Nanobody substitutions against PTS fructose transporter subunit IIB

The target is subunit IIB of a PTS fructose transporter from Bacillota, or possibly one domain of it. The site is a mostly helical surface, and the binder is a nanobody of 118 residues.

Target sequence: MKLVVVTACLAGVAHSKMVAAALKKEAEARGHECFTEMQGGYNMTDRLSKDVCQAADVVIFAHAIAVANADRFNGKPIIKVPIDKAIRNIPALMDKAEEVYAQQQK

Starting nanobody: QVQLVESGGGLVQAGGSLRLSCAASGFTFDTYRTAWFRRAPGKEREFVAAIIGRNGVTFYTDSVKGRFTISRDHAKNTVSLQMNSLRPEDTAVYYCATRRLYQSEYYWGQGTRVTVSA

Predicted structure:
């Protein structure tokens, strides 16, 4: 499965970086490709290309603010979770992503 | 009580095939993520393949795609790993593991050894 994770937080909070890294690690440990993007604060990264976003099977928004340029994900299944809850629920969030993927294959 | 018992390990030459079996009890496949992991000598345990939930969707690590097939039999309560085109790099102890969906704890079998000779 190809997974895109976007974290979005106003402050340069370690949670944004920790959540992105933890979801990427969990996804790769399960045999998934995972691309991450961090928005807002000092941990902001460059935007993922529209091609990468449109190649995703499932998208996760782990956010405290609105995700910028969310139109890149039009037509993709998006799981939205508050960023402060994502860090405590990494395995469960990945289980949900896998279930969403399975539903798209029907 | 969840119990997992692996079998079917052994010695096989490169290019050969093996079928691992995992006898499962104490849970139903419909609400669990059941997977094979392996640990090569001197390395950490790594994911190999999984079969998940009621729909039985499968995932594989890249190095085994097209060579390994995970399957399950609800009547026998078993999960199997068909391993084809085996390579020396596939040499490891193979573990069956299961975890209830939306929970974090895996239950582990004791493992079965696979040795692939050149």
């Amino acid at each position: 499965m190809k997974l895109v994770v976007v974290t979005a937080c106003l402050a340069g909070v370690a949670h944004s970086k920790m959540v992105a890294a933890a979801l990427k690690k969990e996804a790769e440990a399960r045999g998934h490709e995972c691309f991450t993007e961090m928005q807002g604060g000092y941990n902001m990264t460059d935007r993922l290309s529209k091609d990468v976003c449109q190649a995703a099977d499932v998208v996760i928004f782990a956010h405290a603010i609105a995700v910028a340029n969310a139109d890149r994900f039009n037509g993709k299944p998006i799981i939205k979770v508050p960023i402060d809850k994502a860090i405590r629920n990494i395995p469960a969030l990945m289980d949900k992503a896998e279930e969403v993927y399975a539903q798209q294959q029907k | 009580q969840v119990q997992l018992v692996e079998s079917g390990g052994g010695l096989v030459q490169a290019g050969g095939s093996l079928r691992l079996s995992c006898a499962a009890s104490g849970f139903t496949f419909d609400t669990y993520r059941t997977a094979w992991f392996r640990r090569a000598p001197g390395k950490e345990r790594e994911f190999v393949a999984a079969i998940i939930g009621r729909n039985g969707v499968t995932f594989y690590t890249d190095s085994v795609k097209g060579r390994f097939t995970i399957s399950r039999d609800h009547a026998k309560n078993t999960v199997s790993l068909q391993m084809n085109s085996l390579r020396p790099e596939d040499t490891a102890v193979y573990y069956c593991a299961t975890r209830r969906l939306y929970q974090s704890e895996y239950y582990w079998g004791q493992g079965t050894r696979v040795t692939v000779s050149a």

On the target, the site includes Met1, the stretch from Ala29 to His32, and a helical face running from Pro91 to Gln103 that carries the acidic Asp95, Glu98 and Glu99. Numbering runs sequentially along each chain and follows no antibody scheme. All structures and binding effects here are computed predictions, so experiments might show something different. Each design is compared with the parent sequence, meaning the best one up to that point.

1. What is the expected effect on binding of N55L, which replaces a CDR2 asparagine that only grazes target Lys106? It is expected to enhance binding, and Leu55 enters the parent sequence. The leucine rests against target Ala102 and Gln103, so the gain probably comes from exchanging a marginal polar contact for nonpolar packing near the end of the helix.

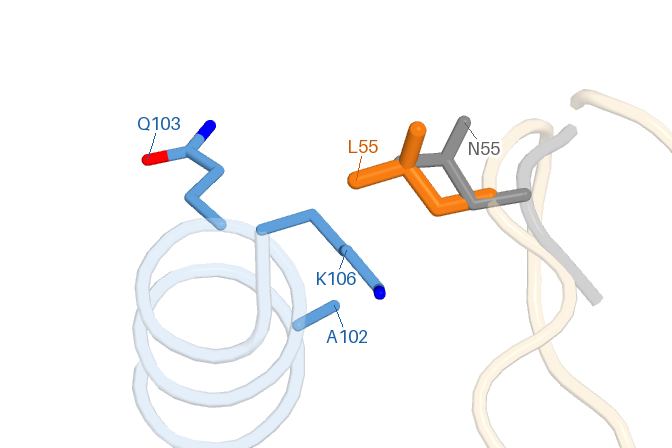
N55L with target Ala102, Gln103 and Lys106, showing the old side chain in gray, the new one in orange and target residues in blue. Throughout, dashed lines are the polar contacts of just the one model drawn; the text goes by what most predictions agree on, which may be fewer bonds.

2. What happens to target engagement with Q103Y, at a CDR3 glutamine that lightly brushes target Asp95? Engagement is predicted to be far weaker, so the binder keeps Gln103. The tyrosine finds no lasting contact with the target. Losing so slight a contact hardly explains the drop, though the bulky ring may disturb the loop.

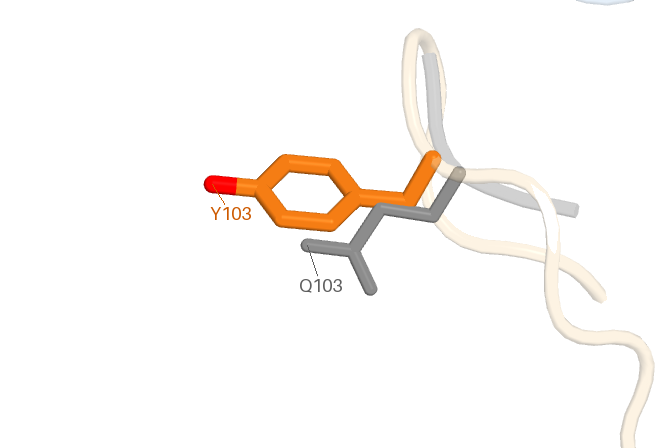
Q103Y on the binder, with no target residue near enough to be drawn.

3. Would L101E, at a CDR3 leucine in faint contact with target Asp95, compromise the binder's hold? Yes, the predicted hold is much weaker, and Leu101 stays. The design has no reliable modelled position on the target. A plausible cause is repulsion between the new glutamate and the acidic helix.

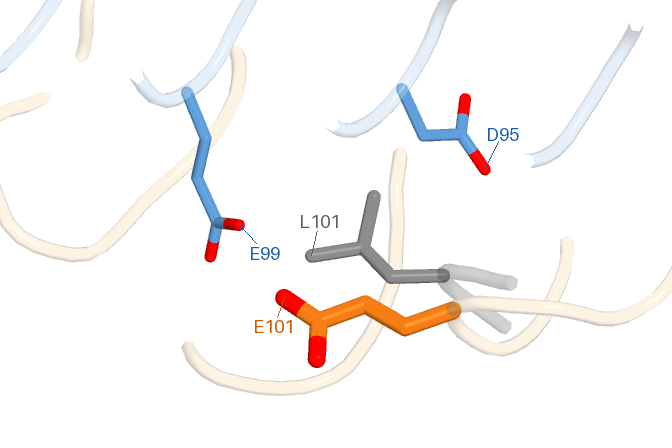
L101E laid onto the parent's pose, with target Asp95 and Glu99.

4. How is binding expected to respond to V57A, which trims a CDR2 valine lying against target Tyr101 and Ala102? Essentially no effect is expected, and the parent sequence retains Val57. Alanine still meets Ala102 but no longer reaches Tyr101, which suggests that contact with the ring from this position contributes little.

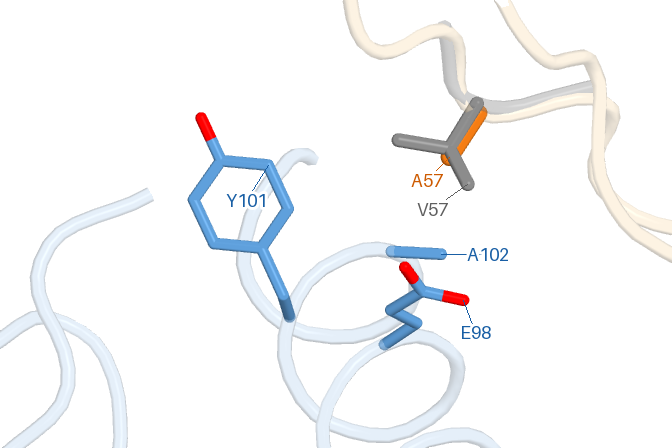
V57A with target Glu98, Tyr101 and Ala102.

5. What follows for engagement from Y102R, given that this CDR3 tyrosine lies against target Ala92, Asp95 and Lys96, with a backbone hydrogen bond to Asp95 and a hydrogen bond to Glu99? Far weaker engagement is predicted, and Tyr102 remains. No dependable bound arrangement emerges. Arginine might seem suited to the nearby acids, but its flexible chain apparently cannot replace the flat ring and its hydroxyl.

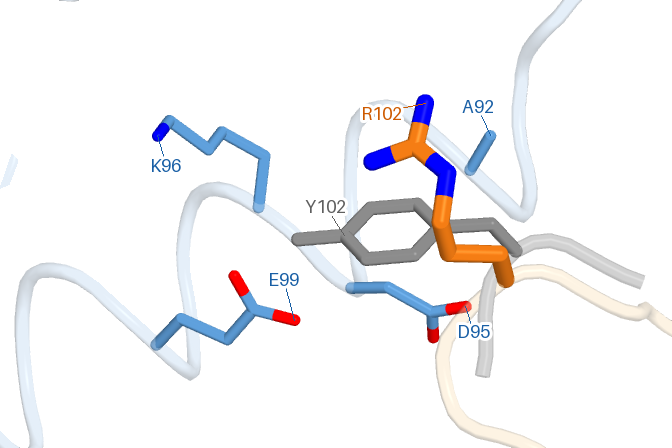
Y102R with target Ala92, Asp95, Lys96 and Glu99.

6. Is the hold likely to suffer from R33W, at a CDR1 arginine that forms a salt bridge with target Glu98 and leans on target Arg30 despite their like charges? Yes, it is predicted to suffer badly, so Arg33 is kept. The binder cannot be placed with confidence. Tryptophan cannot form the salt bridge, and its bulk may also fit poorly here.

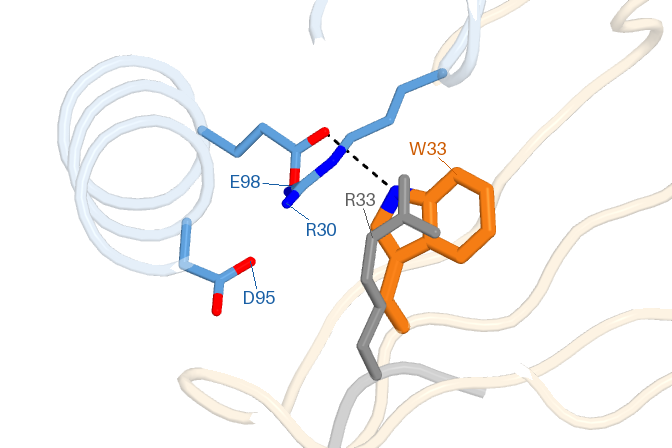
R33W with target Arg30, Asp95 and Glu98.

7. What should be expected of F59I, where the CDR2 phenylalanine nestles against target His32, Glu98 and Tyr101? Binding is expected to diminish greatly, and Phe59 stays. How this design sits on the target is uncertain. Isoleucine is also hydrophobic, so the result suggests that the shape and reach of the ring matter beside the target's histidine and tyrosine.

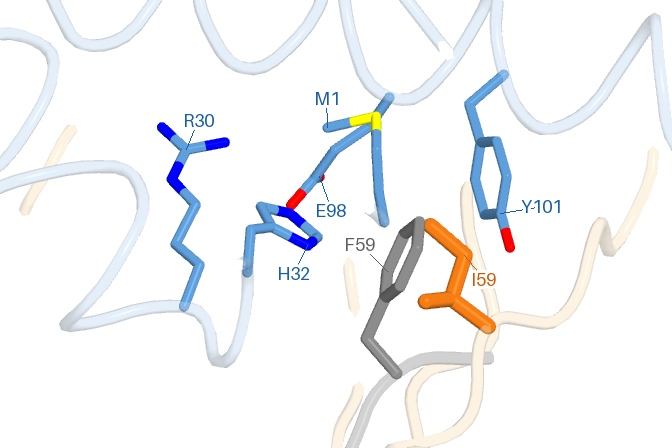
F59I with target Met1, Arg30, His32, Glu98 and Tyr101.

8. How does engagement fare with L55E, replacing the binder leucine that rests on target Ala102 and Gln103? It is predicted to be weaker, so Leu55 is retained. Glutamate keeps the contact with Ala102 but loses Gln103. A charged group is probably a poorer partner than leucine for the small nonpolar surface around the alanine.

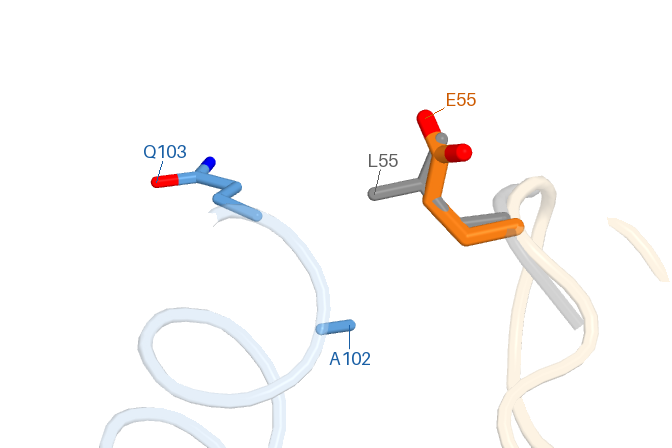
L55E with target Ala102 and Gln103.

9. Would L55W, which puts a large ring in place of that leucine beside target Ala102 and Gln103, loosen the hold? Yes, the modelled hold loosens greatly, and the parent sequence is unchanged. Tryptophan leaves both of those residues and lies against target Lys106. It seems too large for the spot that leucine occupies.

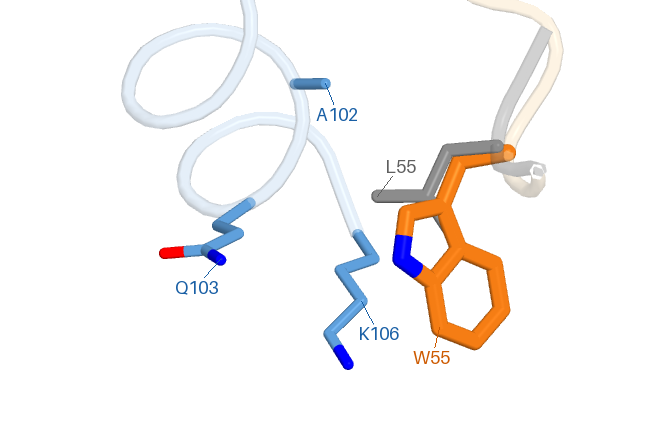
L55W with target Ala102, Gln103 and Lys106.

10. What effect is expected from L55V, which shortens the side chain spanning target Ala102 and Gln103? It is expected to diminish binding, and Leu55 again stays. Valine touches Ala102 alone. It is nonpolar like leucine, so its shorter reach is the likely shortcoming.

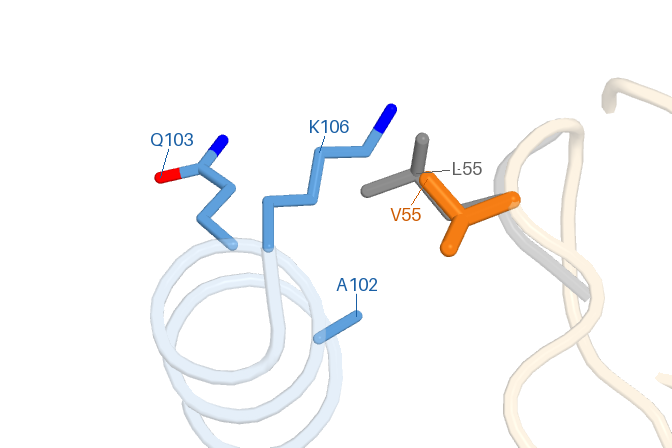
L55V with target Ala102, Gln103 and Lys106.

11. What is the consequence for engagement of R99K, at a CDR3 arginine that makes a salt bridge with target Asp95 and sits close to the positive target Arg30? Far stronger engagement is predicted, and Lys99 joins Leu55 in the parent sequence. Lysine keeps the salt bridge and remains near Arg30, so its own contacts do not explain the gain. Its smaller charged group may let the interface settle more closely. Consistent with that, binder Phe59 now reaches target Met1, binder Leu101 rests more fully on target Asp95, and binder Tyr102 adds packing against target Glu99.

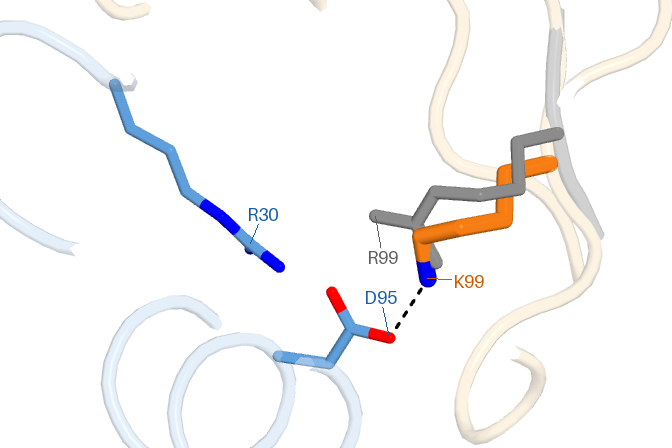
R99K with target Arg30 and Asp95.

12. Would Y102E compromise the hold, given that the binder tyrosine covers target Ala92, Asp95, Lys96 and Glu99 and hydrogen bonds to both acidic residues? Yes, a severe loss is predicted, and Tyr102 is kept. Glutamate makes no stable target contact, probably because the acids repel it. Elsewhere, binder Leu55 parts from target Gln103 and binder Phe59 from target Met1, suggesting that the disturbance spreads across the interface.

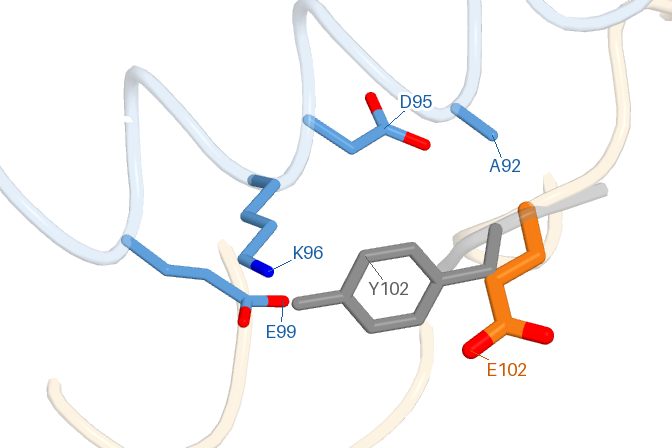
Y102E with target Ala92, Asp95, Lys96 and Glu99.

13. What is L101P expected to do to binding, now that this CDR3 leucine sits against target Asp95? It is expected to reduce binding sharply, so Leu101 remains. Proline only skims target Glu99, while binder Leu55 loses target Ala102 and Gln103 and binder Phe59 loses target Met1. Proline restricts the backbone and may reshape CDR3 enough to shift the whole nanobody.

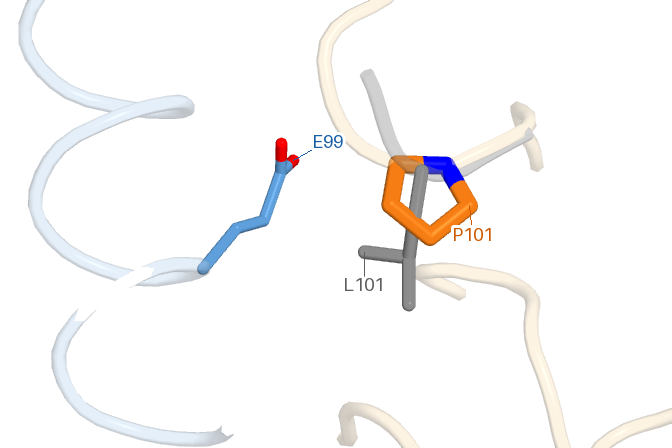
L101P with target Glu99, the parent binder laid onto the new pose.

14. How does engagement respond to K99W, replacing the binder lysine that pairs with target Asp95 near target Arg30? The prediction is much weaker engagement, and Lys99 stays. The design finds no convincing placement. Tryptophan removes the like charge beside Arg30, but the missing salt bridge and added bulk probably outweigh any relief.

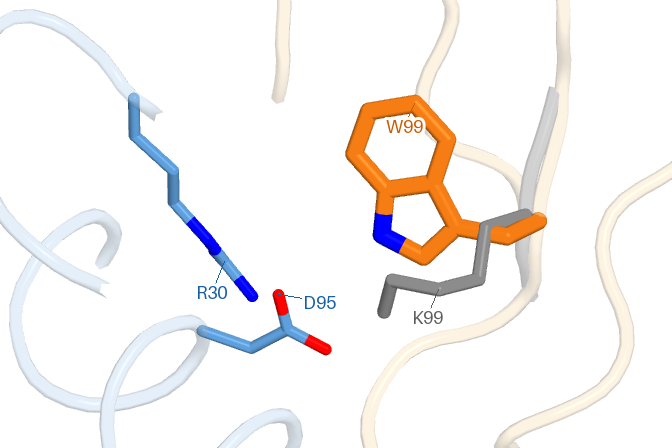
K99W laid onto the parent's pose, with target Arg30 and Asp95.

15. Is Y102N likely to weaken the hold, with a small amide replacing the ring that lies across target Ala92, Asp95, Lys96 and Glu99? Yes, the computed hold is far weaker, and the binder keeps Tyr102. Asparagine preserves only the backbone hydrogen bond to Asp95. That bond appears insufficient without the ring's packing and the hydrogen bond to Glu99.

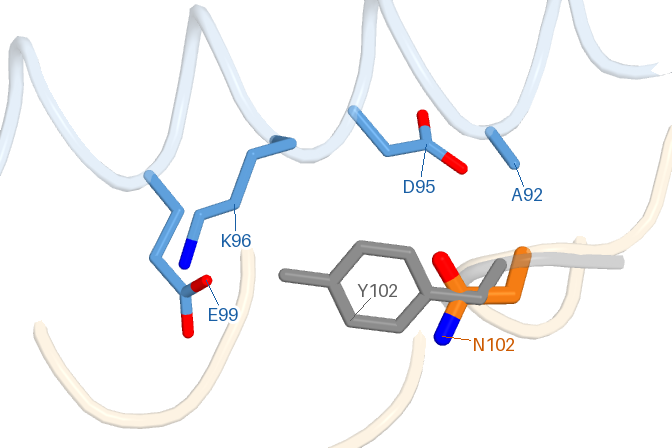
Y102N with target Ala92, Asp95, Lys96 and Glu99.

16. What is the expected result of F59N, at the binder ring that contacts target Met1, His32, Glu98 and Tyr101? Binding is expected to fall steeply, so Phe59 is retained. No trustworthy complex emerges from which to read new contacts. As both isoleucine and asparagine fare poorly, the position seems to need a broad aromatic surface.

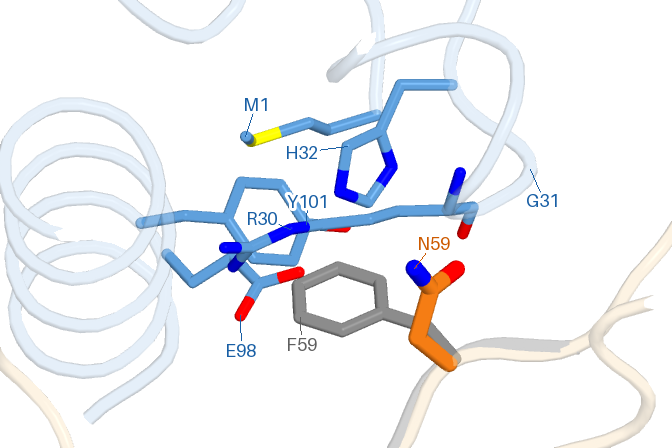
F59N laid onto the parent's pose, with target Met1, Arg30, Gly31, His32, Glu98 and Tyr101.

17. Would R33H compromise the hold, by replacing the binder arginine that lies along target Arg30 and pairs with target Glu98? Yes, it is predicted to do so heavily, and Arg33 stays. The bound arrangement is unresolved. Histidine is shorter and mostly uncharged at neutral pH, so, as with tryptophan, loss of the salt bridge is a likely cause.

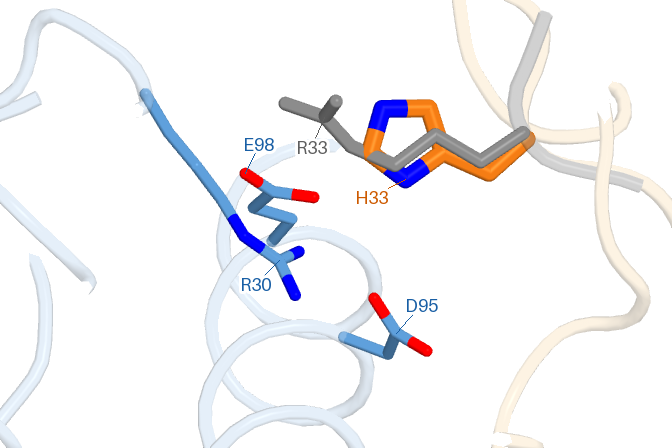
R33H with target Arg30, Asp95 and Glu98.

The best design overall carries N55L and R99K. It is predicted to bind far better than the starting nanobody, and its interface is modelled with confidence.

Final nanobody: QVQLVESGGGLVQAGGSLRLSCAASGFTFDTYRTAWFRRAPGKEREFVAAIIGRLGVTFYTDSVKGRFTISRDHAKNTVSLQMNSLRPEDTAVYYCATKRLYQSEYYWGQGTRVTVSA

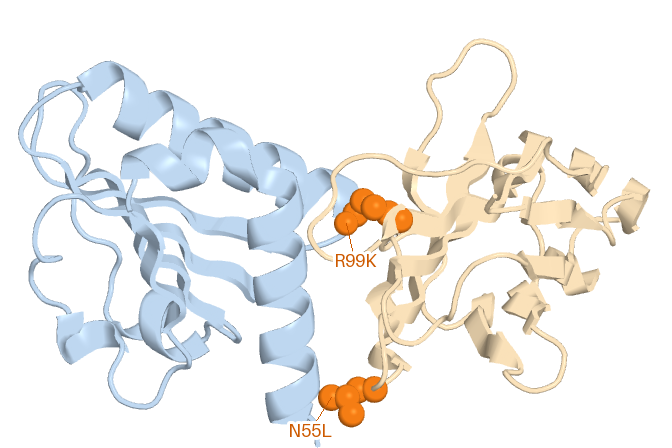
The whole final complex, with the target in pale blue, the binder in pale orange and the side chains changed by N55L and R99K as orange spheres.

The predictions favor a binder that meets the target's acidic helix with well-placed positive charges: arginine at binder position 33 for target Glu98, and lysine in preference to arginine at position 99 for target Asp95. They also favor aromatic packing, with binder Phe59 against target Met1, His32, Glu98 and Tyr101, and binder Tyr102 lying along the helix and hydrogen bonding to target Asp95 and Glu99.

Near the end of the helix, binder position 55 does best with leucine, a medium-sized nonpolar side chain that reaches both target Ala102 and Gln103. Position 57 accepts valine or alanine. The binder's framework Phe47 rests on target Arg30 and Gly31, but its importance is untested.

The predictions argue against glutamate at binder positions 55, 101 and 102, tryptophan at 33, 55 and 99, and giving up the rings at 59 and 102. They also favor keeping binder Leu101 and Gln103, where proline and tyrosine respectively are costly, a sign that even CDR3 residues with modest target contact can matter to the fit.